# A minibinder against a Halococcus thailandensis AAA ATPase

An aspartate on a target helix marks the middle of this site, with a hydrophobic patch beside it and further acidic residues around the edge. The target is an AAA ATPase from Halococcus thailandensis, possibly a single domain of it, and the binder is an 87-residue miniprotein. All structures and outcomes described here are model predictions, and none comes from an experiment.

Target sequence: MLRTGRFSEKIEVPPPAADTRIALFDAHLSAPVDGIDPEAIGARTDGFVASDMANVAERSARKAMQRAKSETGSGEVTQQDVMEAVSEVDSGQ

Starting binder: SEADRERYGLGDPEKRRAALERAVRMLDILLRNGRAPNPRSPLLRSAVRAARAILAADGEDVDVDVDAATEDDRRRLRRLGRRVLAQ

Structure prediction before any mutation:
């Protein structure tokens, strides 16, 4: 879609490795967390690029915030919030 | 604390060890050379909090303020956690 030169169409930067994806997720996460397993994130995000990880973080925080507004519970992001966000991003939502 | 006991399963050796493994792995990821994490990182803070609670329950001297943990505090928690997990 976007063109930046002859090689960029055929030579793309590889997606970040699992540990980098987890760091990217953390860098974009705006809410506190409870008990997040890094291996589960890494295992479910193969091929995700930096913008995907930012989207996962944003969706995760939104789920926790919406739950806090609807309930008396904490606004902490859970593993389930993250895995749901991953599925949504993976499916092109 | 009482909240920490429930959150990390401090009375259950298997749950406690799994929680420590996750915390140490997270510290490994976020403290890697060439990646200075944001001090206000939610994952980093959560890993520091978990490691501190679990290692204190194991009798380690980990008087670390989770909200003001220094880079040295974080590296010490990772080092102590690795040592405990190697046993």
């Amino acid at each position: 879609m976007l063109r930046t030169g002859r090689f960029s169409e055929k030579i793309e930067v590889p997606p970040p490795a699992a540990d980098t994806r987890i760091a990217l997720f953390d860098a974009h996460l705006s809410a506190p967390v409870d008990g997040i397993d890094p291996e589960a994130i890494g295992a479910r995000t193969d091929g995700f690029v930096a913008s995907d990880m930012a989207n996962v973080a944003e969706r995760s925080a939104r789920k926790a915030m919406q739950r806090a507004k609807s309930e008396t519970g904490s606004g902490e992001v859970t593993q389930q919030d993250v895995m749901e966000a991953v599925s949504e991003v993976d499916s092109g939502q | 604390s009482e909240a920490d006991r429930e959150r990390y399963g401090l009375g259950d050796p298997e749950k406690r060890r799994a929680a420590l493994e996750r915390a140490v792995r997270m510290l490994d990821i976020l403290l890697r050379n060439g990646r200075a994490p944001n001090p206000r990182s939610p994952l980093l803070r959560s890993a520091v909090r978990a490691a501190r609670a679990i290692l204190a329950a194991d009798g380690e001297d980990v008087d670390v303020d989770v909200d003001a943990a220094t880079e040295d505090d974080r590296r010490r928690l990772r080092r102590l956690g690795r040592r405990v997990l190697a046993q």

The binder approaches mainly through helix 2, helix 3 and the loop between them. Each mutant carries one substitution in the binder and is compared with the template, the best design up to that point.

## Helix 2 and the start of helix 3

Leu30Ile alters a helix 2 leucine that rests against target Ala23 and Asp26. The mutant ranks worse. Ile30 reaches only Ala23. Binder Met26 trades target Ile36 for Ile22 and Asp26, the backbone of binder Leu44 gains a hydrogen bond to Asp26, and binder Arg25 loses its salt bridge to target Asp19. A side chain that branches close to the backbone may fit awkwardly here.

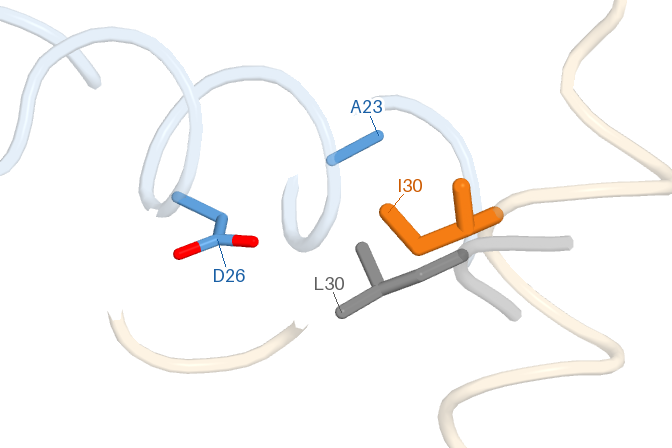
Leu30Ile beside target Ala23 and Asp26, with the old side chain in gray, the new one in orange and target residues in blue. Dashes in these pictures mark polar contacts in a single prediction; the description keeps to bonds found in a majority of the models.

Leu44Asn places a polar amide in helix 3, where the leucine only grazes target Asp26. The ranking is essentially unchanged. Asn44 stays just as marginal to the interface, while binder Asn33 picks up contact with target Ala23. In this pose the swap seems to matter little.

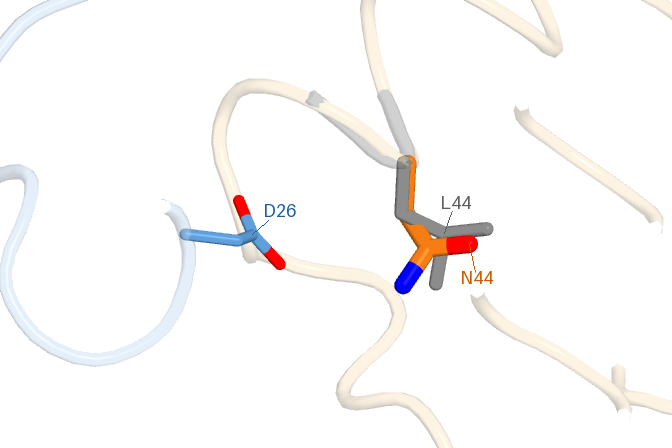
Leu44Asn near target Asp26.

Arg25Val removes a helix 2 arginine that forms salt bridges with target Asp19 and Glu39 and lies against Pro38. This mutant ranks about level with the template. Val25 retains only Pro38, and binder Leu30 slips off target Asp26. The salt bridges appear dispensable, perhaps because exposed ion pairs gain little over interactions with water.

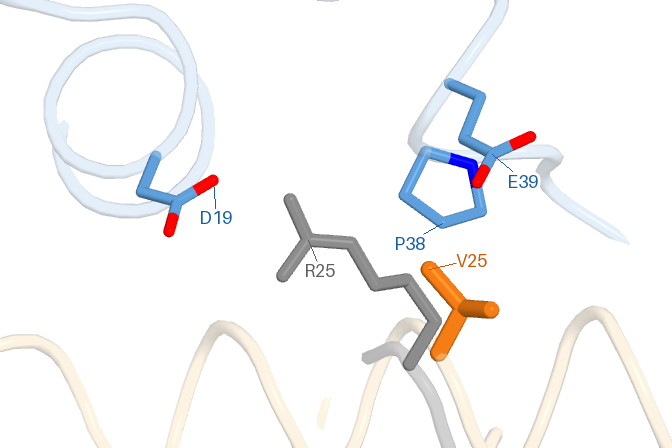
Arg25Val with target Asp19, Pro38 and Glu39.

Arg25Phe replaces the same arginine, and its contacts with target Asp19, Pro38 and Glu39, with an aromatic ring. It is predicted to impair binding severely. Phe25 lies against Pro38 and Glu39, but binder Met26 loses target Ile36 and binder Ile29 loses Pro38. Since valine gives up the charge without penalty, the likelier cause is a rigid, bulky ring disturbing its neighbors.

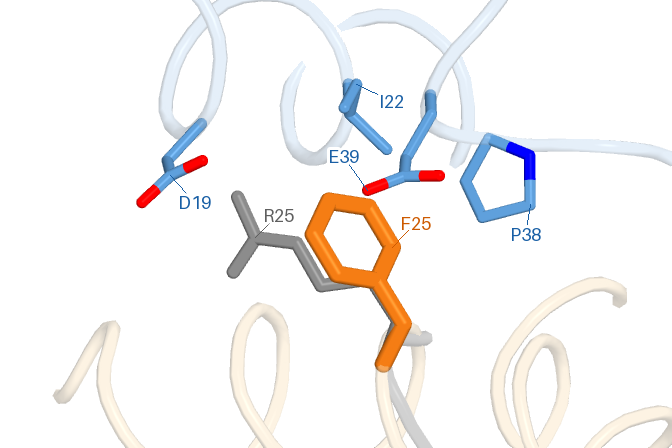
Arg25Phe among target Asp19, Ile22, Pro38 and Glu39.

Leu44His introduces an imidazole at the position that skims target Asp26. The result ranks below the template. His44 makes no closer approach, and although binder Asn33 gains a hydrogen bond to target Thr20, binder Arg25 and Met26 part from target Pro38 and Ile36, respectively. The cost may be indirect, arising from a shift in helix 2.

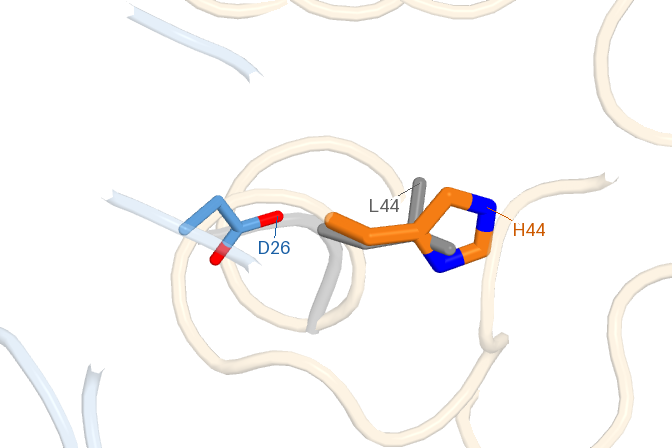
Leu44His next to target Asp26.

Leu30Ser puts a small hydroxyl side chain in place of the leucine that covers target Ala23 and Asp26. The substitution is predicted to improve binding, and this mutant becomes the template. Ser30 has no persistent contact with the target. Binder Met26 moves from target Ile36 to Ile22, and the backbone of binder Leu44 hydrogen-bonds to Asp26, while binder Ser41 loses its own bond to Asp26 and binder Arg25 leaves target Pro38.

The new contacts also appear with Leu30Ile, so they cannot explain the gain alone. More plausibly, serine relieves crowding and takes hydrophobic bulk away from a charged group, which isoleucine does not.

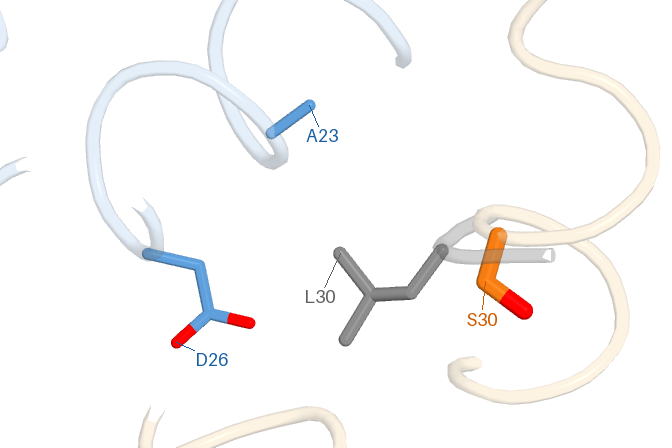
Leu30Ser opposite target Ala23 and Asp26.

Leu44Asn is next made in the Ser30 template, where the leucine's backbone bonds to target Asp26. Here it ranks far worse. Asn44 keeps that bond, and binder Asn33 gains contact with target Asp19, so the contacts do not explain the drop. Leucine may support the binder's fold in a way that matters more once Leu30 is gone. A substitution tolerated in one template can be costly in another.

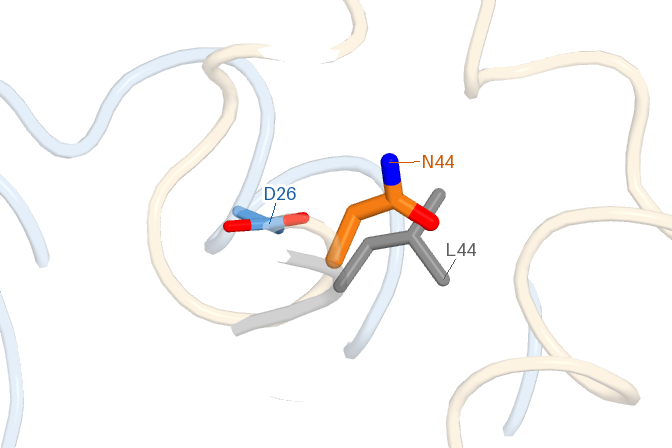
Leu44Asn in the Ser30 template, with target Asp26.

## The hydrophobic patch

Pro42Val changes the proline at the start of helix 3, which sits on target Leu29 and Ala31. The mutant falls far down the ranking. Val42 touches target Leu29, Pro32 and Val33 and adds a backbone hydrogen bond to Asp26, but loses Ala31. Proline is well suited to the first turn of a helix, and its rigidity is probably worth more than the new contacts.

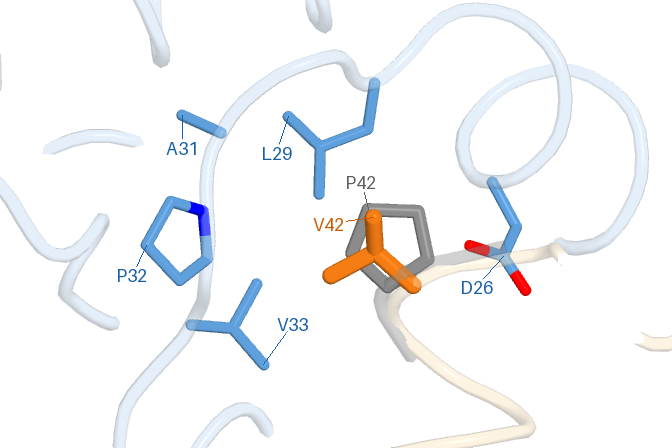
Pro42Val with target Asp26, Leu29, Ala31, Pro32 and Val33.

Leu43Phe enlarges the helix 3 residue that nestles among target Phe25, Asp26, Val33 and Ile36 and bonds to Asp26 through its backbone. A large loss of binding is predicted. Phe43 preserves these contacts and extends to target Ile22 and Ile41. Binder Ser41 regains its hydrogen bond to Asp26, but binder Leu44 loses its own. The ring may overfill the pocket and displace the start of the helix.

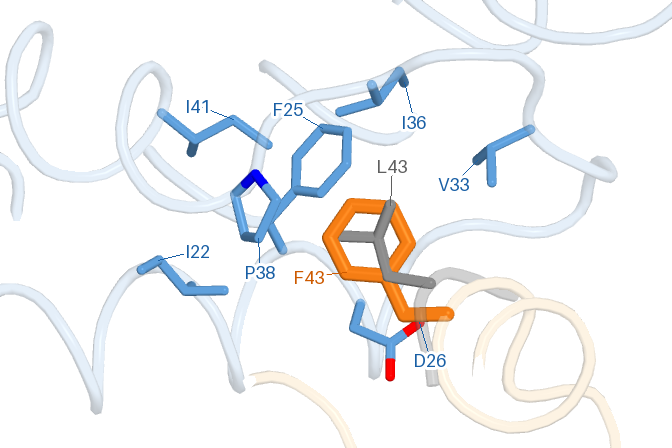
Leu43Phe among target Ile22, Phe25, Asp26, Val33, Ile36, Pro38 and Ile41.

Met26Val shortens a helix 2 side chain that spans target Ile22 and Pro38. This design ranks much worse than the template. Val26 holds Pro38 but falls short of Ile22, and renewed contact between binder Arg25 and Pro38 does not compensate. Methionine's length and flexibility seem necessary to cover this nonpolar surface.

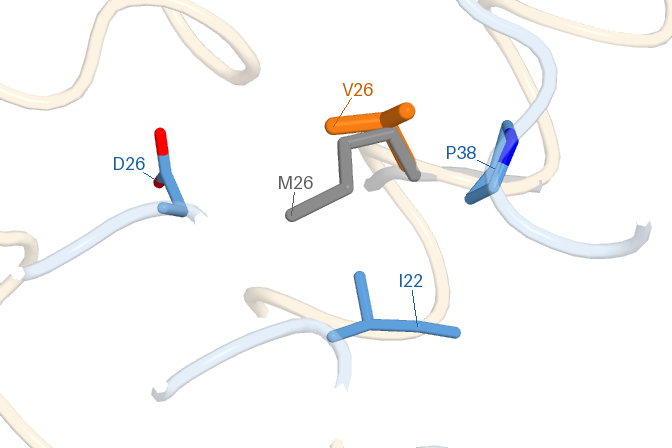
Met26Val with target Ile22, Asp26 and Pro38.

Leu43Ile substitutes an isomer for the leucine lodged against target Phe25, Asp26, Val33 and Ile36. Predicted binding is about the same, and the template keeps leucine. Ile43 reproduces every contact, including the backbone bond to Asp26. Together with the phenylalanine mutant, this suggests a pocket more sensitive to volume than to branching.

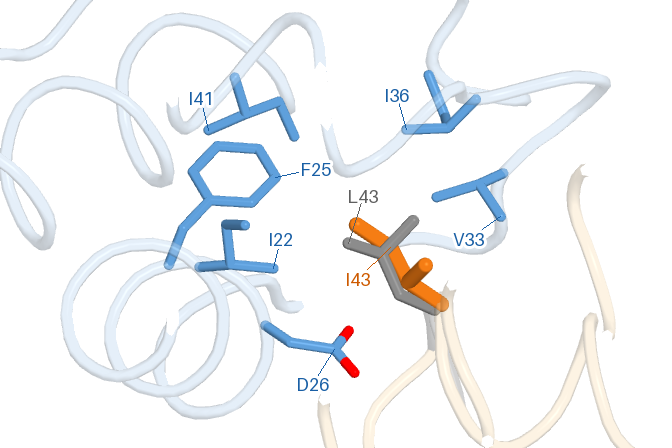
Leu43Ile among target Ile22, Phe25, Asp26, Val33, Ile36 and Ile41.

## Around the patch and along the acidic rim

Arg22Asn exchanges a helix 2 arginine, which lies along target Asp37, for a short neutral amide. The mutant ranks worse. Asn22 contacts target Pro38 instead. Arginine's reach and positive charge probably suit this acidic edge, even without a defined salt bridge.

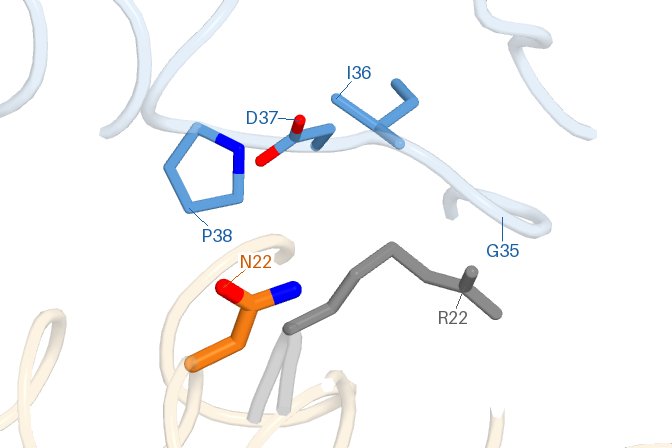
Arg22Asn beside target Gly35, Ile36, Asp37 and Pro38.

Ile29Leu moves the branch point of a helix 2 residue that touches target Asp19, Ile22 and Pro38. The change is predicted to impair binding. Leu29 keeps Asp19 and Ile22 but misses Pro38, and binder Met26 loses target Ile22. Shape appears to matter here, with binder Ile29 and Met26 fitting the surface as a pair.

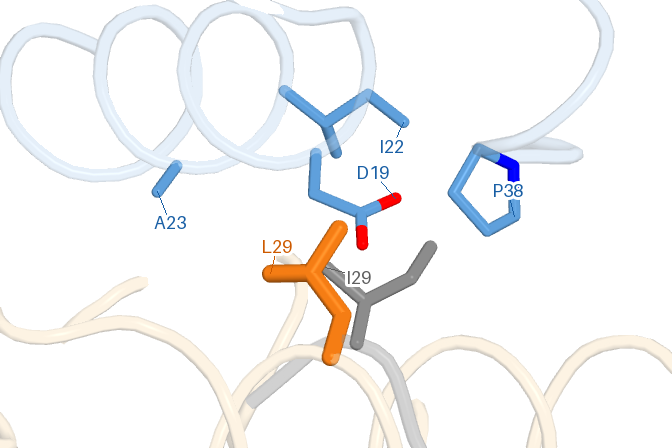
Ile29Leu with target Asp19, Ile22, Ala23 and Pro38.

Ser46Asn lengthens a helix 3 residue that just brushes target Val33. It ranks neither better nor worse, and serine stays. Asn46 leans on Val33 and hydrogen-bonds to the backbone of target Val33 and Gly35. These bonds may simply replace ones that the loop would otherwise make with water.

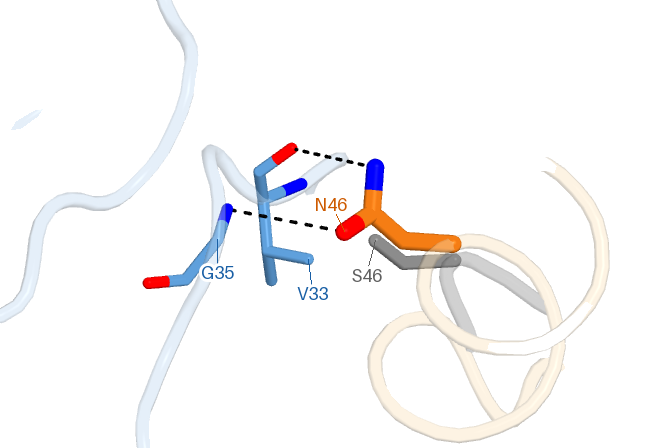
Ser46Asn next to target Val33 and Gly35.

Ser41Asp adds a negative charge in the loop before helix 3, where serine rests against target Asp26. The mutant ranks far worse. The prediction does not settle on a reliable complex, so no new contacts can be assigned. Repulsion between the neighboring carboxylates is the likely cause.

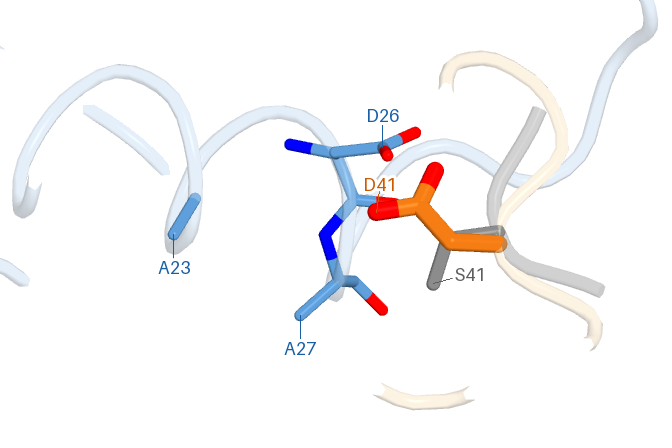
Ser41Asp, laid onto the template's pose, with target Ala23, Asp26 and Ala27.

Pro42Ile puts a larger aliphatic residue in place of the proline on target Leu29 and Ala31. Binding is predicted to weaken. Ile42 touches target Leu29 and Val33 and bonds to Asp26 through its backbone, and binder Ser41 also bonds to Asp26, while binder Met26 loses target Ile22. As with valine, though at less cost, added hydrogen bonding apparently cannot replace proline's rigidity or its fit against Ala31.

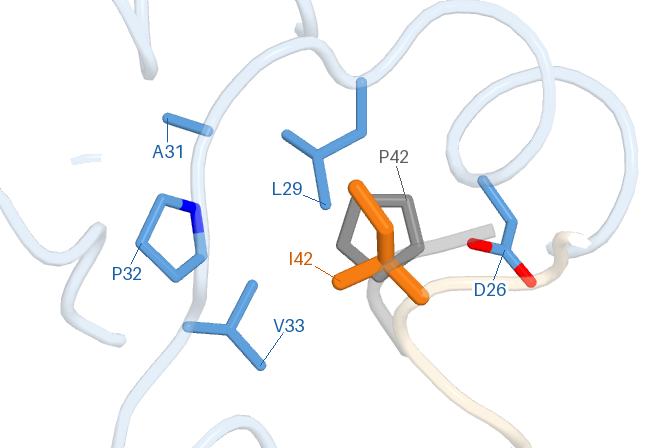
Pro42Ile with target Asp26, Leu29, Ala31, Pro32 and Val33.

Leu44Val trims the leucine whose backbone bonds to target Asp26, while keeping the position nonpolar. The design ranks below the template. Val44 retains the bond, and the contacts offer no explanation. Valine favors helices less than leucine does, as do asparagine and histidine, so the preference may lie within the binder.

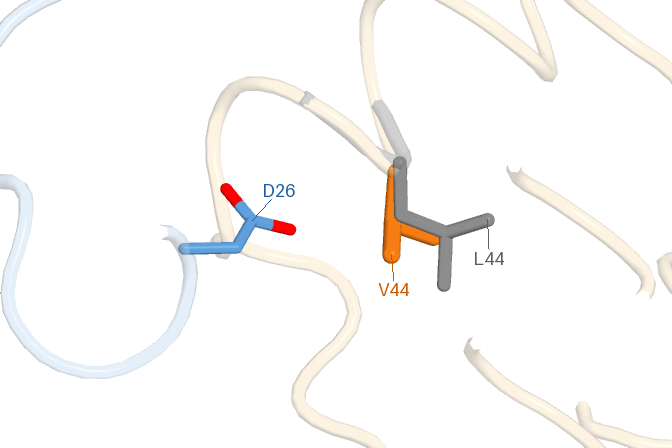
Leu44Val near target Asp26.

Arg25Ala cuts back to a methyl group the arginine that, in this template, forms salt bridges with target Asp37 and Glu39. The mutant ranks better and becomes the template. Ala25 makes only a simple packing contact with Glu39. With valine neutral and phenylalanine very costly in the earlier template, the inference is that a compact residue suits this position and charge is unnecessary. Alanine may also stabilize helix 2.

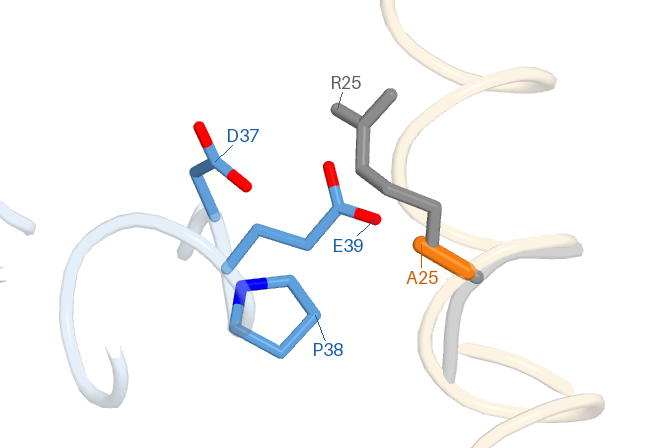
Arg25Ala with target Asp37, Pro38 and Glu39.

## The assembled interface

The best design overall is Arg25Ala/Leu30Ser. It ranks far better than the starting binder, and its interface is predicted with confidence.

Final binder: SEADRERYGLGDPEKRRAALERAVAMLDISLRNGRAPNPRSPLLRSAVRAARAILAADGEDVDVDVDAATEDDRRRLRRLGRRVLAQ

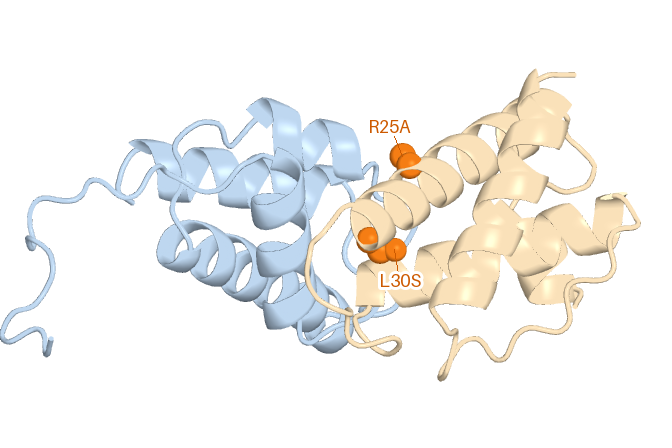
The final complex, with the target in pale blue, the binder in pale orange and the side chains that differ from the start as orange spheres.

## What the target wants from a binder

The predictions favor a close fit between the start of binder helix 3 and target Asp26, which accepts backbone hydrogen bonds from positions 43 and 44. Position 43 needs a medium aliphatic side chain, leucine or isoleucine, for the pocket lined by target Phe25 and Ile36. Proline is preferred at 42, against target Leu29 and Ala31, leucine at 44, and a neutral serine at 41.

On helix 2, the favored residues are the long Met26 and the branched Ile29 over target Ile22 and Pro38, with small side chains nearby: alanine at 25 and serine at 30. Binder Arg22 is preferred beside target Asp37. Binder Arg7 forms salt bridges with target Asp34 and Glu76, and binder Arg32 with target Asp19, but neither is varied, so their contributions are unknown.

The predictions disfavor a negative charge at binder position 41, aromatic rings at 25 or 43, shortening Met26 to valine, and replacing Pro42 or Leu44. Extra contacts are a poor guide at this site, since several mutants add them without benefit and both retained substitutions make a side chain smaller.